Q: The target is a thioredoxin, a thiol reductase from Burkholderiales. Its site is mostly loops with some helix, and mixes acidic and hydrophobic side chains.

Target sequence: MPSLNSDKKSWWMLCLCAEWCNVCRALRPEFESLATDWPHIRFAWVDVEDEEALVGELEIETFPTLLIGDADEVRFLGPVQPRAQVLARLLAGLTSGDGVALDDSLALAALKAVIQSRG

Starting minibinder, 85 residues: SLKNLSKEEKEKLLKKIYKRQLEIAEAKQNGNEEKAEKLKEKLKKNPNVYRVFNGPDLIELEVLLERIGDPMEAYKFYKKIKKKL

A model of the two together, with the target as the first chain:
Amino acid sequence: MPSLNSDKKSWWMLCLCAEWCNVCRALRPEFESLATDWPHIRFAWVDVEDEEALVGELEIETFPTLLIGDADEVRFLGPVQPRAQVLARLLAGLTSGDGVALDDSLALAALKAVIQSRG
Amino acid sequence: SLKNLSKEEKEKLLKKIYKRQLEIAEAKQNGNEEKAEKLKEKLKKNPNVYRVFNGPDLIELEVLLERIGDPMEAYKFYKKIKKKL
């Protein structure tokens, strides 16, 4: 078997939440189930209180908030309606090449930190 | 004295204040106004609060304690103060 020694950049979909957020708690099982429909995308549930170091100084206005991209680029950062169908449509749009990289250094740092910690 | 709280000690105290705000919000959401008021009074009497906050931030904390019921506001306040430490 050939050994691959290259930095491949898989897409990640992070859901940023806190334990006190009831909407987040209701979304989580749907989020985890959705991951099975997207085997090439890494899904991660990030509790911002438990994972403060990974989130860093990223400012979050509300929960749930999605952070999507790879180790080089943030493709999406923002609040979402807490429904798996909405998340699926967003992923379909981003993976079809419709997304534009965001210039947000704090979001990129958080995304990199999660990828490094869980990758 | 010259032995003020370290950054880490301030962060731990700030975290405790934030958790107390979450407890107060939960009590209000559950309709337990007596518990919420007791928790607010205990926090306002805690002398360590004055070691973490400057004057304007202390006023903001007091306003947040009176408004209560929105844990997102407590979280945002926690993040804002932590950044200043």
């Amino acid at each position: 078997m050939p050994s691959l020694n290259s930095d491949k950049k898989s897409w990640w979909m992070l859901c940023l939440c806190a334990e006190w957020c009831n909407v987040c708690r209701a979304l989580r099982p749907e989020f985890e189930s959705l991951a099975t429909d997207w085997p090439h995308i890494r899904f991660a549930w990030v509790d911002v209180e438990d994972e403060e170091a990974l989130v860093g100084e990223l400012e979050i206005e509300t929960f749930p908030t999605l952070l999507i991209g790879d180790a080089d680029e943030v493709r999406f950062l923002g609040p979402v309606q807490p429904r798996a169908q909405v998340l699926a449509r967003l992923l379909a749009g981003l993976t079809s090449g419709d997304g534009v990289a965001l210039d947000d250094s704090l979001a990129l740092a958080a995304l990199k930190a999660v990828i490094q910690s869980r990758g | 004295s010259l032995k003020n709280l370290s950054k880490e000690e301030k962060e731990k105290l700030l975290k405790k204040i934030y958790k107390r705000q979450l407890e107060i919000a939960e009590a209000k959401q559950n309709g337990n106004e007596e518990k919420a008021e007791k928790l607010k009074e205990k926090l306002k009497k805690n002398p360590n609060v004055y070691r973490v906050f400057n004057g304007p931030d202390l006023i903001e904390l007091e306003v947040l304690l009176e408004r209560i019921g929105d844990p997102m506001e407590a979280y945002k306040f926690y993040k804002k103060i932590k950044k200043k430490l």

How do the two meet?

A: The binder's first and fifth helices face target Trp20, Val48 and Phe63, along with the acidic Glu49, Glu52, Glu59 and Glu61. All structures and outcomes here are computed predictions, untested by experiment. Each candidate is built from and compared with the parent, the best design so far. Substitutions are always in the binder, and their contact partners belong to the target.

Q: The first candidate changes Tyr18 to Lys, Tyr75 to Ile, Lys76 to Arg and Lys82 to Arg. Tyr18 hydrogen-bonds to Trp20 and Glu49, Tyr75 rests against Trp20, Val48 and Phe63, and the lysines pair with Glu61 and Glu52, respectively. What happens?

A: It is a far poorer predicted binder, with no reliable placement on the target. Both arginines preserve the positive charge, so the lost aromatic rings are the likelier cause.

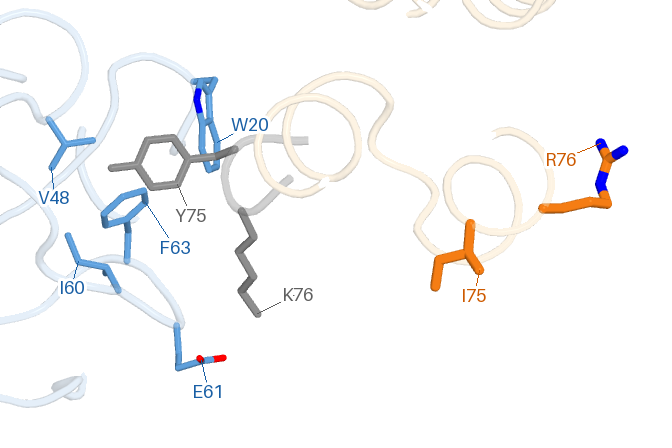
Tyr75 to Ile and Lys76 to Arg on the parent's pose, with old side chains gray, new ones orange, and target residues including Trp20, Glu61 and Phe63 blue. Each close-up shows one of several predicted models, with close polar atoms joined by dashes; only those that persist from model to model count as bonds in the text.

Q: What about Leu22 to Glu, Met72 to Gly, Tyr75 to Arg and Lys79 to Arg? Leu22, like Tyr75, touches Trp20. Met72 lies against Trp20, Glu61, Thr62 and Phe63, and Lys79 hydrogen-bonds to the Gly56 backbone.

A: This is a much poorer predicted binder, and its position is uncertain. Replacing the groups around Trp20 with charges and a glycine probably dismantles the hydrophobic packing.

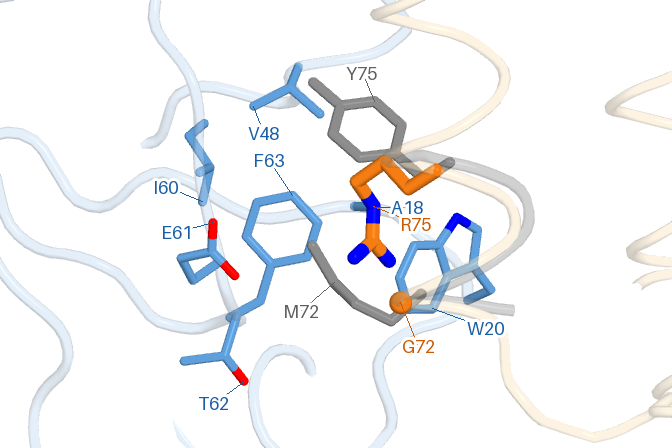
Met72 to Gly and Tyr75 to Arg on the parent's pose, beside target Trp20, Val48 and Phe63.

Q: Suppose Lys19 to Asn, which removes a salt bridge to Glu49, comes with Met72 to Gln and Tyr75 to Arg over Trp20 and Phe63?

A: The result is a far poorer predicted binder that finds no dependable fit. Glutamine and arginine are long, but their polar ends probably suit this greasy patch badly.

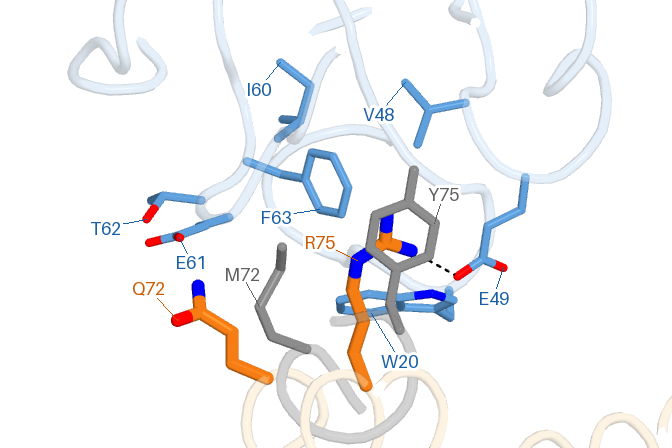
Tyr75 to Arg and Met72 to Gln, with target Trp20, Val48 and Phe63.

Q: How do Gln29 to Arg, Ile59 to Val and Lys79 to Arg fare? Of the old residues, only Lys79 has a steady contact, with Gly56.

A: The candidate is a comparable predicted binder, so the parent stays. Arg79 hydrogen-bonds to the backbones of Gly56 and Leu58, and Arg29 grazes Asn22, but the added contacts bring no clear gain.

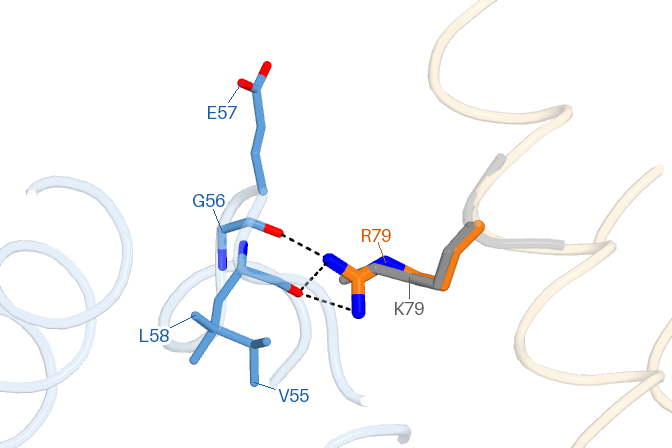
Lys79 to Arg, beside target Val55 through Leu58.

Q: And Met72 to Trp with Lys76 to Tyr? Met72 sits against Trp20 and Phe63, while Lys76 engages both the charge and the backbone of Glu61.

A: That pair makes a much poorer predicted binder, without a trustworthy pose. Tryptophan may be too bulky for methionine's space, and tyrosine cannot keep the salt bridge.

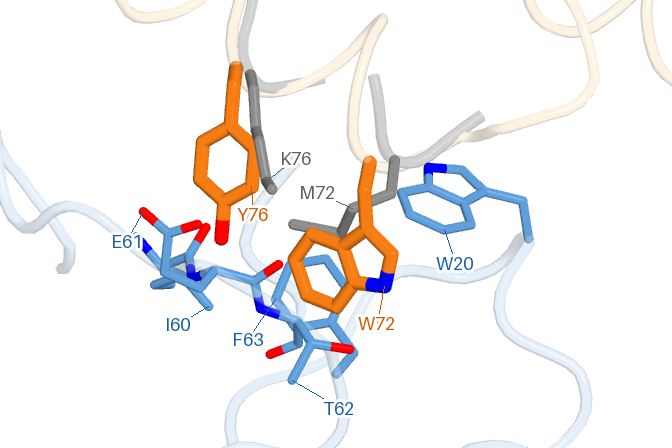
Met72 to Trp and Lys76 to Tyr on the parent's pose, near target Trp20, Glu61 and Phe63.

Q: Pro71 and Met72 both touch Trp20. What comes of Pro71 to Met with Met72 to Leu?

A: A far poorer predicted binder, which cannot be placed with confidence. Both new residues are hydrophobic, so shape may matter: branched leucine might not reach where flexible Met72 does. Neither substitution is isolated, however.

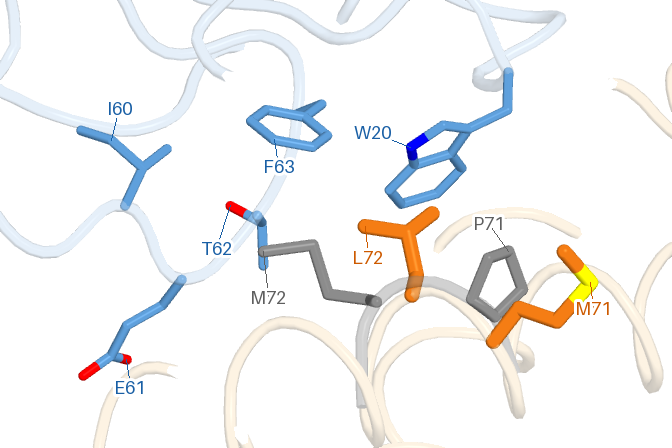
Met72 to Leu and Pro71 to Met, with target Trp20, Thr62 and Phe63.

Q: What of Leu22 to His and Lys79 to Ser, where the old residues contact Trp20 and Gly56, respectively?

A: This too is a much poorer predicted binder, with no settled arrangement. Histidine is more polar than leucine, and serine is probably too short to reach the target backbone.

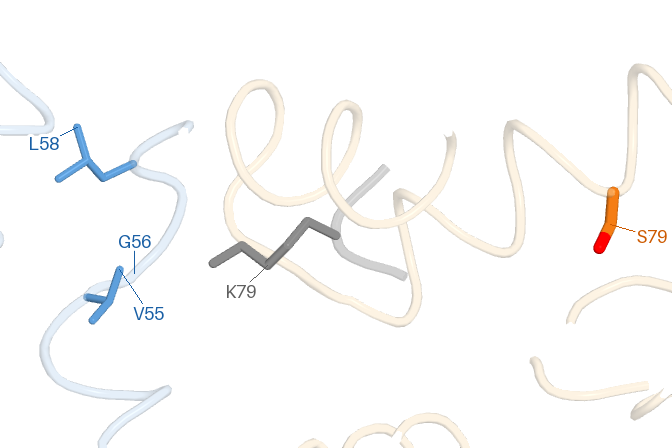
Lys79 to Ser on the parent's pose, near target Val55, Gly56 and Leu58.

Q: Another candidate combines Lys15 to Asp, Asp57 to Pro and Lys79 to Arg. Lys15 pairs with Glu52, Asp57 has no steady partner, and Lys79 bonds to Gly56. How does it compare?

A: It is a far poorer predicted binder and docks unreliably. Arg79 is tolerated in an earlier candidate, so suspicion falls on Asp15 repelling target Glu52, or on proline disrupting the binder's fourth helix.

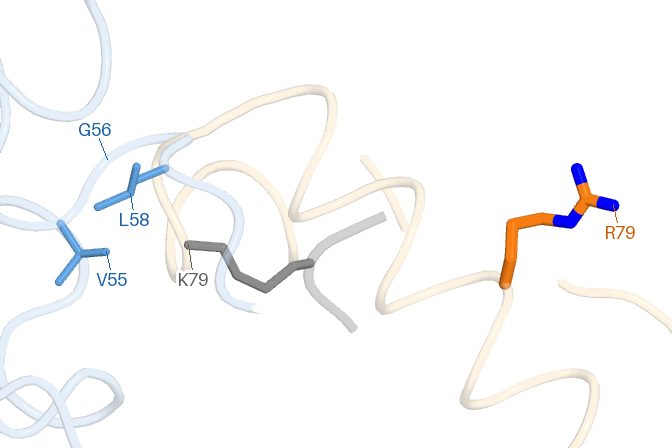
Lys79 to Arg on the parent's pose, with target Val55, Gly56 and Leu58.

Q: What about Asn48 to Glu, Pro71 to Leu and Lys79 to Arg? Asn48 has no lasting target contact, Pro71 touches Trp20, and Lys79 bonds to Gly56.

A: This is a better predicted binder and becomes the parent, with all three substitutions. Leu71 lies against Trp20, Arg79 bonds to the Gly56 and Leu58 backbones, and Glu48 gains no partner. Arginine's branched tip suits neighbouring backbone carbonyls, but the same bonds appear earlier without a gain, so Leu71 or Glu48 may contribute.

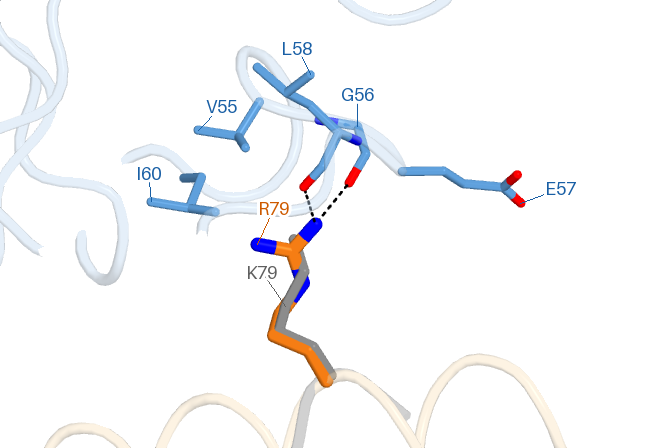
Lys79 to Arg, with target Gly56, Leu58 and Ile60.

Q: From that parent, what do Arg79 to Ser and Lys83 to Tyr do? Arg79 holds those backbone groups, and Lys83 forms a salt bridge with Glu59.

A: They give a much poorer predicted binder with no convincing pose. Losing reach and positive charge together probably releases this acidic loop.

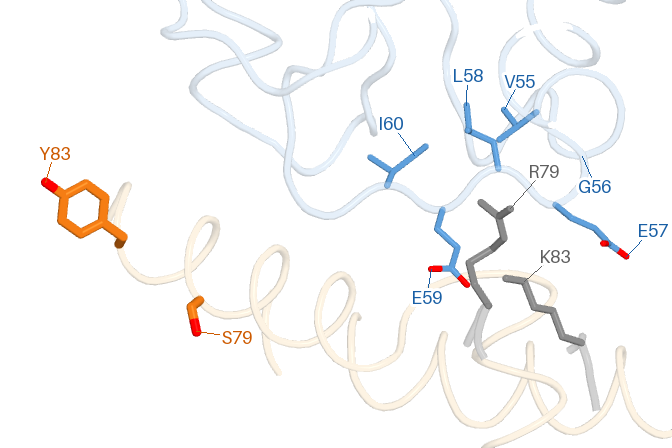
Arg79 to Ser and Lys83 to Tyr on the parent's pose, along target Val55 through Ile60.

Q: Consider Arg20 to Gln, Gln29 to Arg, Arg67 to Lys and Leu71 to Met. Among these binder residues, only Leu71 steadily touches the target, at Trp20. What follows?

A: A better predicted binder, and all four substitutions pass into the new parent. Met71 keeps the packing against Trp20, while Arg29 hydrogen-bonds to that residue's backbone. Gln20 and Lys67 make no steady contact. A closer fit around Trp20 is plausible, though no single change can take the credit.

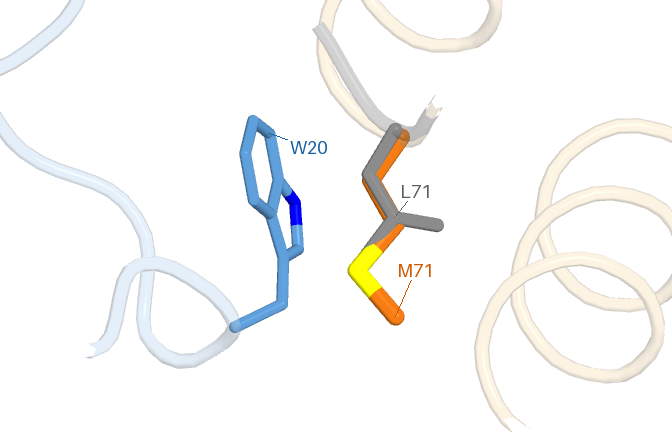
Leu71 to Met, beside target Trp20.

Q: Next come Tyr75 to Phe, Lys76 to Arg, Arg79 to Lys and Lys82 to Thr. In order, the old residues contact the hydrophobic patch, Glu61, the Gly56 and Leu58 backbones, and Glu52. What is the outcome?

A: The candidate is a far poorer predicted binder. Phe75 still covers Trp20, Val48 and Phe63, and Arg76 keeps the Glu61 salt bridge while bonding to its backbone. Lys79, however, only brushes Gly56, and Thr82 has no steady partner. Those losses seem the likeliest cause, though the tyrosine hydroxyl may also matter.

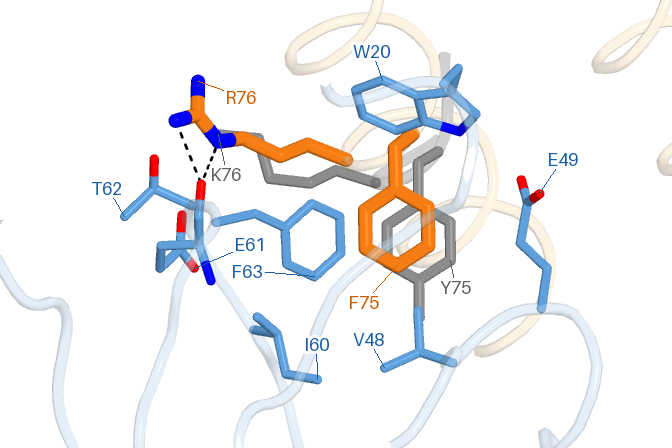
Tyr75 to Phe and Lys76 to Arg, with target Trp20, Val48, Glu61 and Phe63.

Q: And Lys15 to Glu, Tyr18 to His, Arg29 to His and Lys82 to Phe? Both lysines pair with Glu52, Tyr18 bonds to Trp20 and Glu49, and Arg29 to the Trp20 backbone.

A: Together they make a much poorer predicted binder whose placement is unresolved. Target Glu52 loses both positive partners and would face a negative one, which probably contributes.

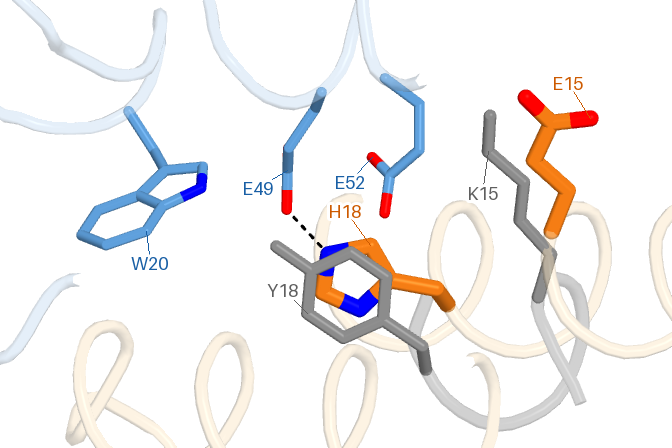
Tyr18 to His and Lys15 to Glu, with target Trp20, Glu49 and Glu52.

Q: What about Gln21 to Ile in the binder's first helix and Leu64 to Phe in its fourth? Neither old residue steadily touches the target.

A: This one is a better predicted binder and takes over as parent. The new residues make no steady target contact either. Elsewhere, Lys76 regains its bond to the Glu61 backbone, and Arg29 loses its bond to Trp20. The contacts do not readily explain the gain; altered packing within the binder is one possibility.

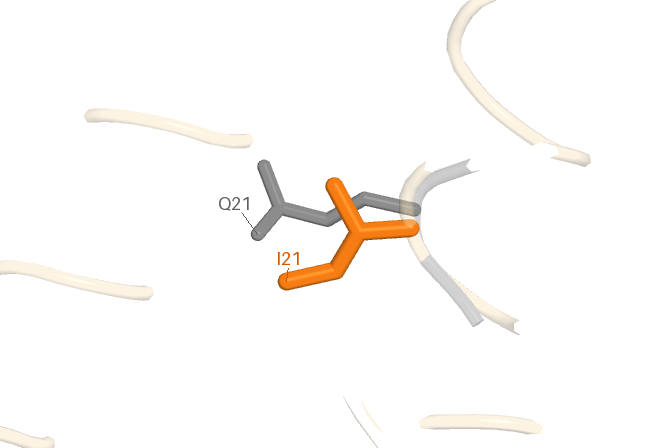
Gln21 to Ile, with no target residue near enough to draw.

Q: How do Tyr18 to Trp, Tyr75 to Ile and Arg79 to Ala compare? Tyr18 bonds to Trp20 and Glu49, Tyr75 covers the hydrophobic patch, and Arg79 holds Gly56 and Leu58.

A: They yield a far poorer predicted binder, lacking a reliable pose. Alanine cannot make arginine's hydrogen bonds, and both tyrosine replacements probably disturb the fit around Trp20.

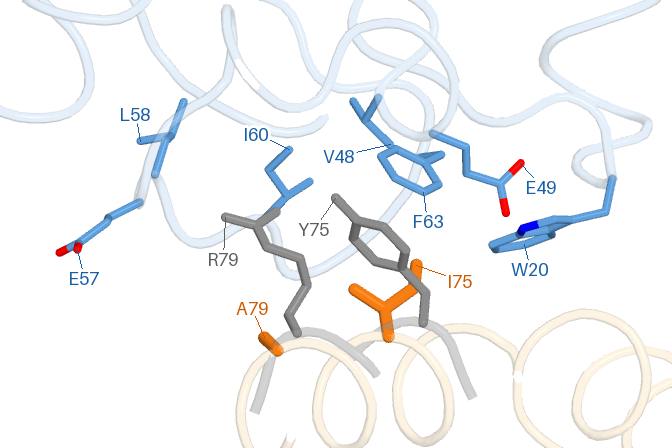
Tyr75 to Ile and Arg79 to Ala on the parent's pose, near target Trp20, Val48, Leu58 and Phe63.

Q: Take Met71 to Leu, Met72 to Val and Tyr75 to Val, all at contacts with Trp20, plus Arg79 to Met at the Gly56 and Leu58 backbones. What happens?

A: A much poorer predicted binder results, with no clear docking position. Leu71 serves in an earlier parent, so the short valines and methionine's inability to donate arginine's hydrogen bonds are likelier causes.

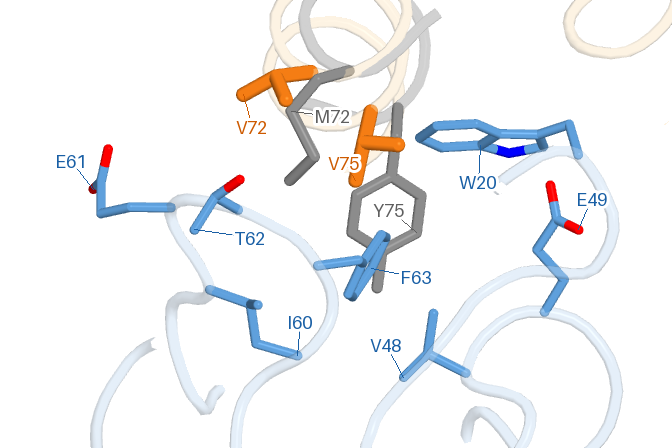
Met72 to Val and Tyr75 to Val on the parent's pose, beside target Trp20, Val48 and Phe63.

Q: What of Lys15 to Ile, Met72 to Tyr and Tyr78 to Gln? Lys15 now bonds to the Glu49 backbone as well as pairing with Glu52, Met72 meets Trp20 and Phe63, and Tyr78 leans on Glu52 and hydrogen-bonds to it.

A: It is a far poorer predicted binder and cannot be placed reliably. Weakened contacts with Glu52 and crowding from a rigid ring at binder position 72 could each be responsible.

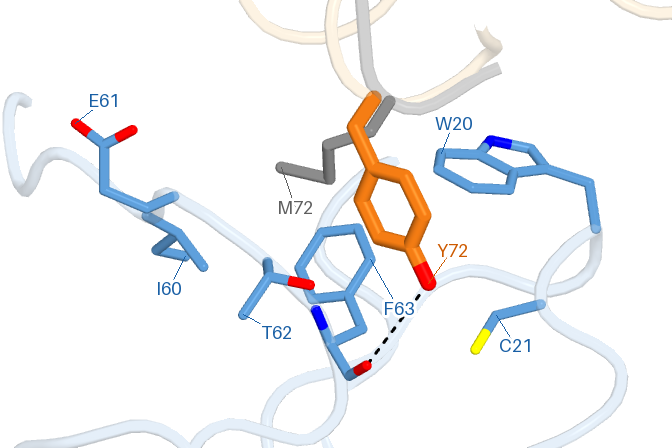
Met72 to Tyr, with target Trp20, Cys21 and Ile60 through Phe63.

Q: Which design is best overall?

A: The parent that introduces Ile21 and Phe64, a far better predicted binder than the start. It carries Arg20 to Gln, Gln21 to Ile, Gln29 to Arg, Asn48 to Glu, Leu64 to Phe, Arg67 to Lys, Pro71 to Met and Lys79 to Arg, and its interface is modelled with confidence.

Its sequence: SLKNLSKEEKEKLLKKIYKQILEIAEAKRNGNEEKAEKLKEKLKKNPEVYRVFNGPDLIELEVFLEKIGDMMEAYKFYRKIKKKL

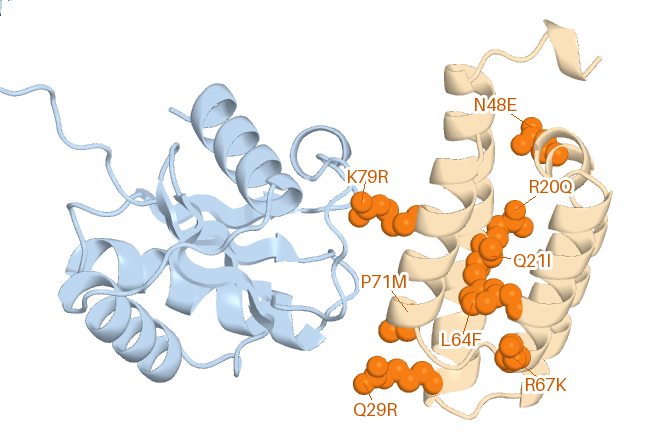
The whole complex, with the target pale blue, the binder pale orange, and side chains that differ from the start as orange spheres.

Q: So what does this target want from a binder?

A: The predictions favor hydrophobic cover for target Trp20, Val48 and Phe63, centred on the binder's flexible Met72 and aromatic Tyr75, with Leu22 and Met71 also against Trp20. Tyr18 adds hydrogen bonds to Trp20 and Glu49, and Tyr78 to Glu52. Around that centre, they favor long, positive side chains: Lys15 and Lys82 for Glu52, Lys76 for Glu61, Lys83 for Glu59, and Arg79 for the Gly56 and Leu58 backbones.

Because the substitutions come in groups, lessons about single positions remain inferences. Still, the predicted gains come from keeping this centre while varying its edges and positions outside the interface. The predictions argue against smaller, branched, polar or bulkier replacements for Met72, giving up the interface tyrosines, shortening binder residue 79, and placing negative charge opposite target Glu52.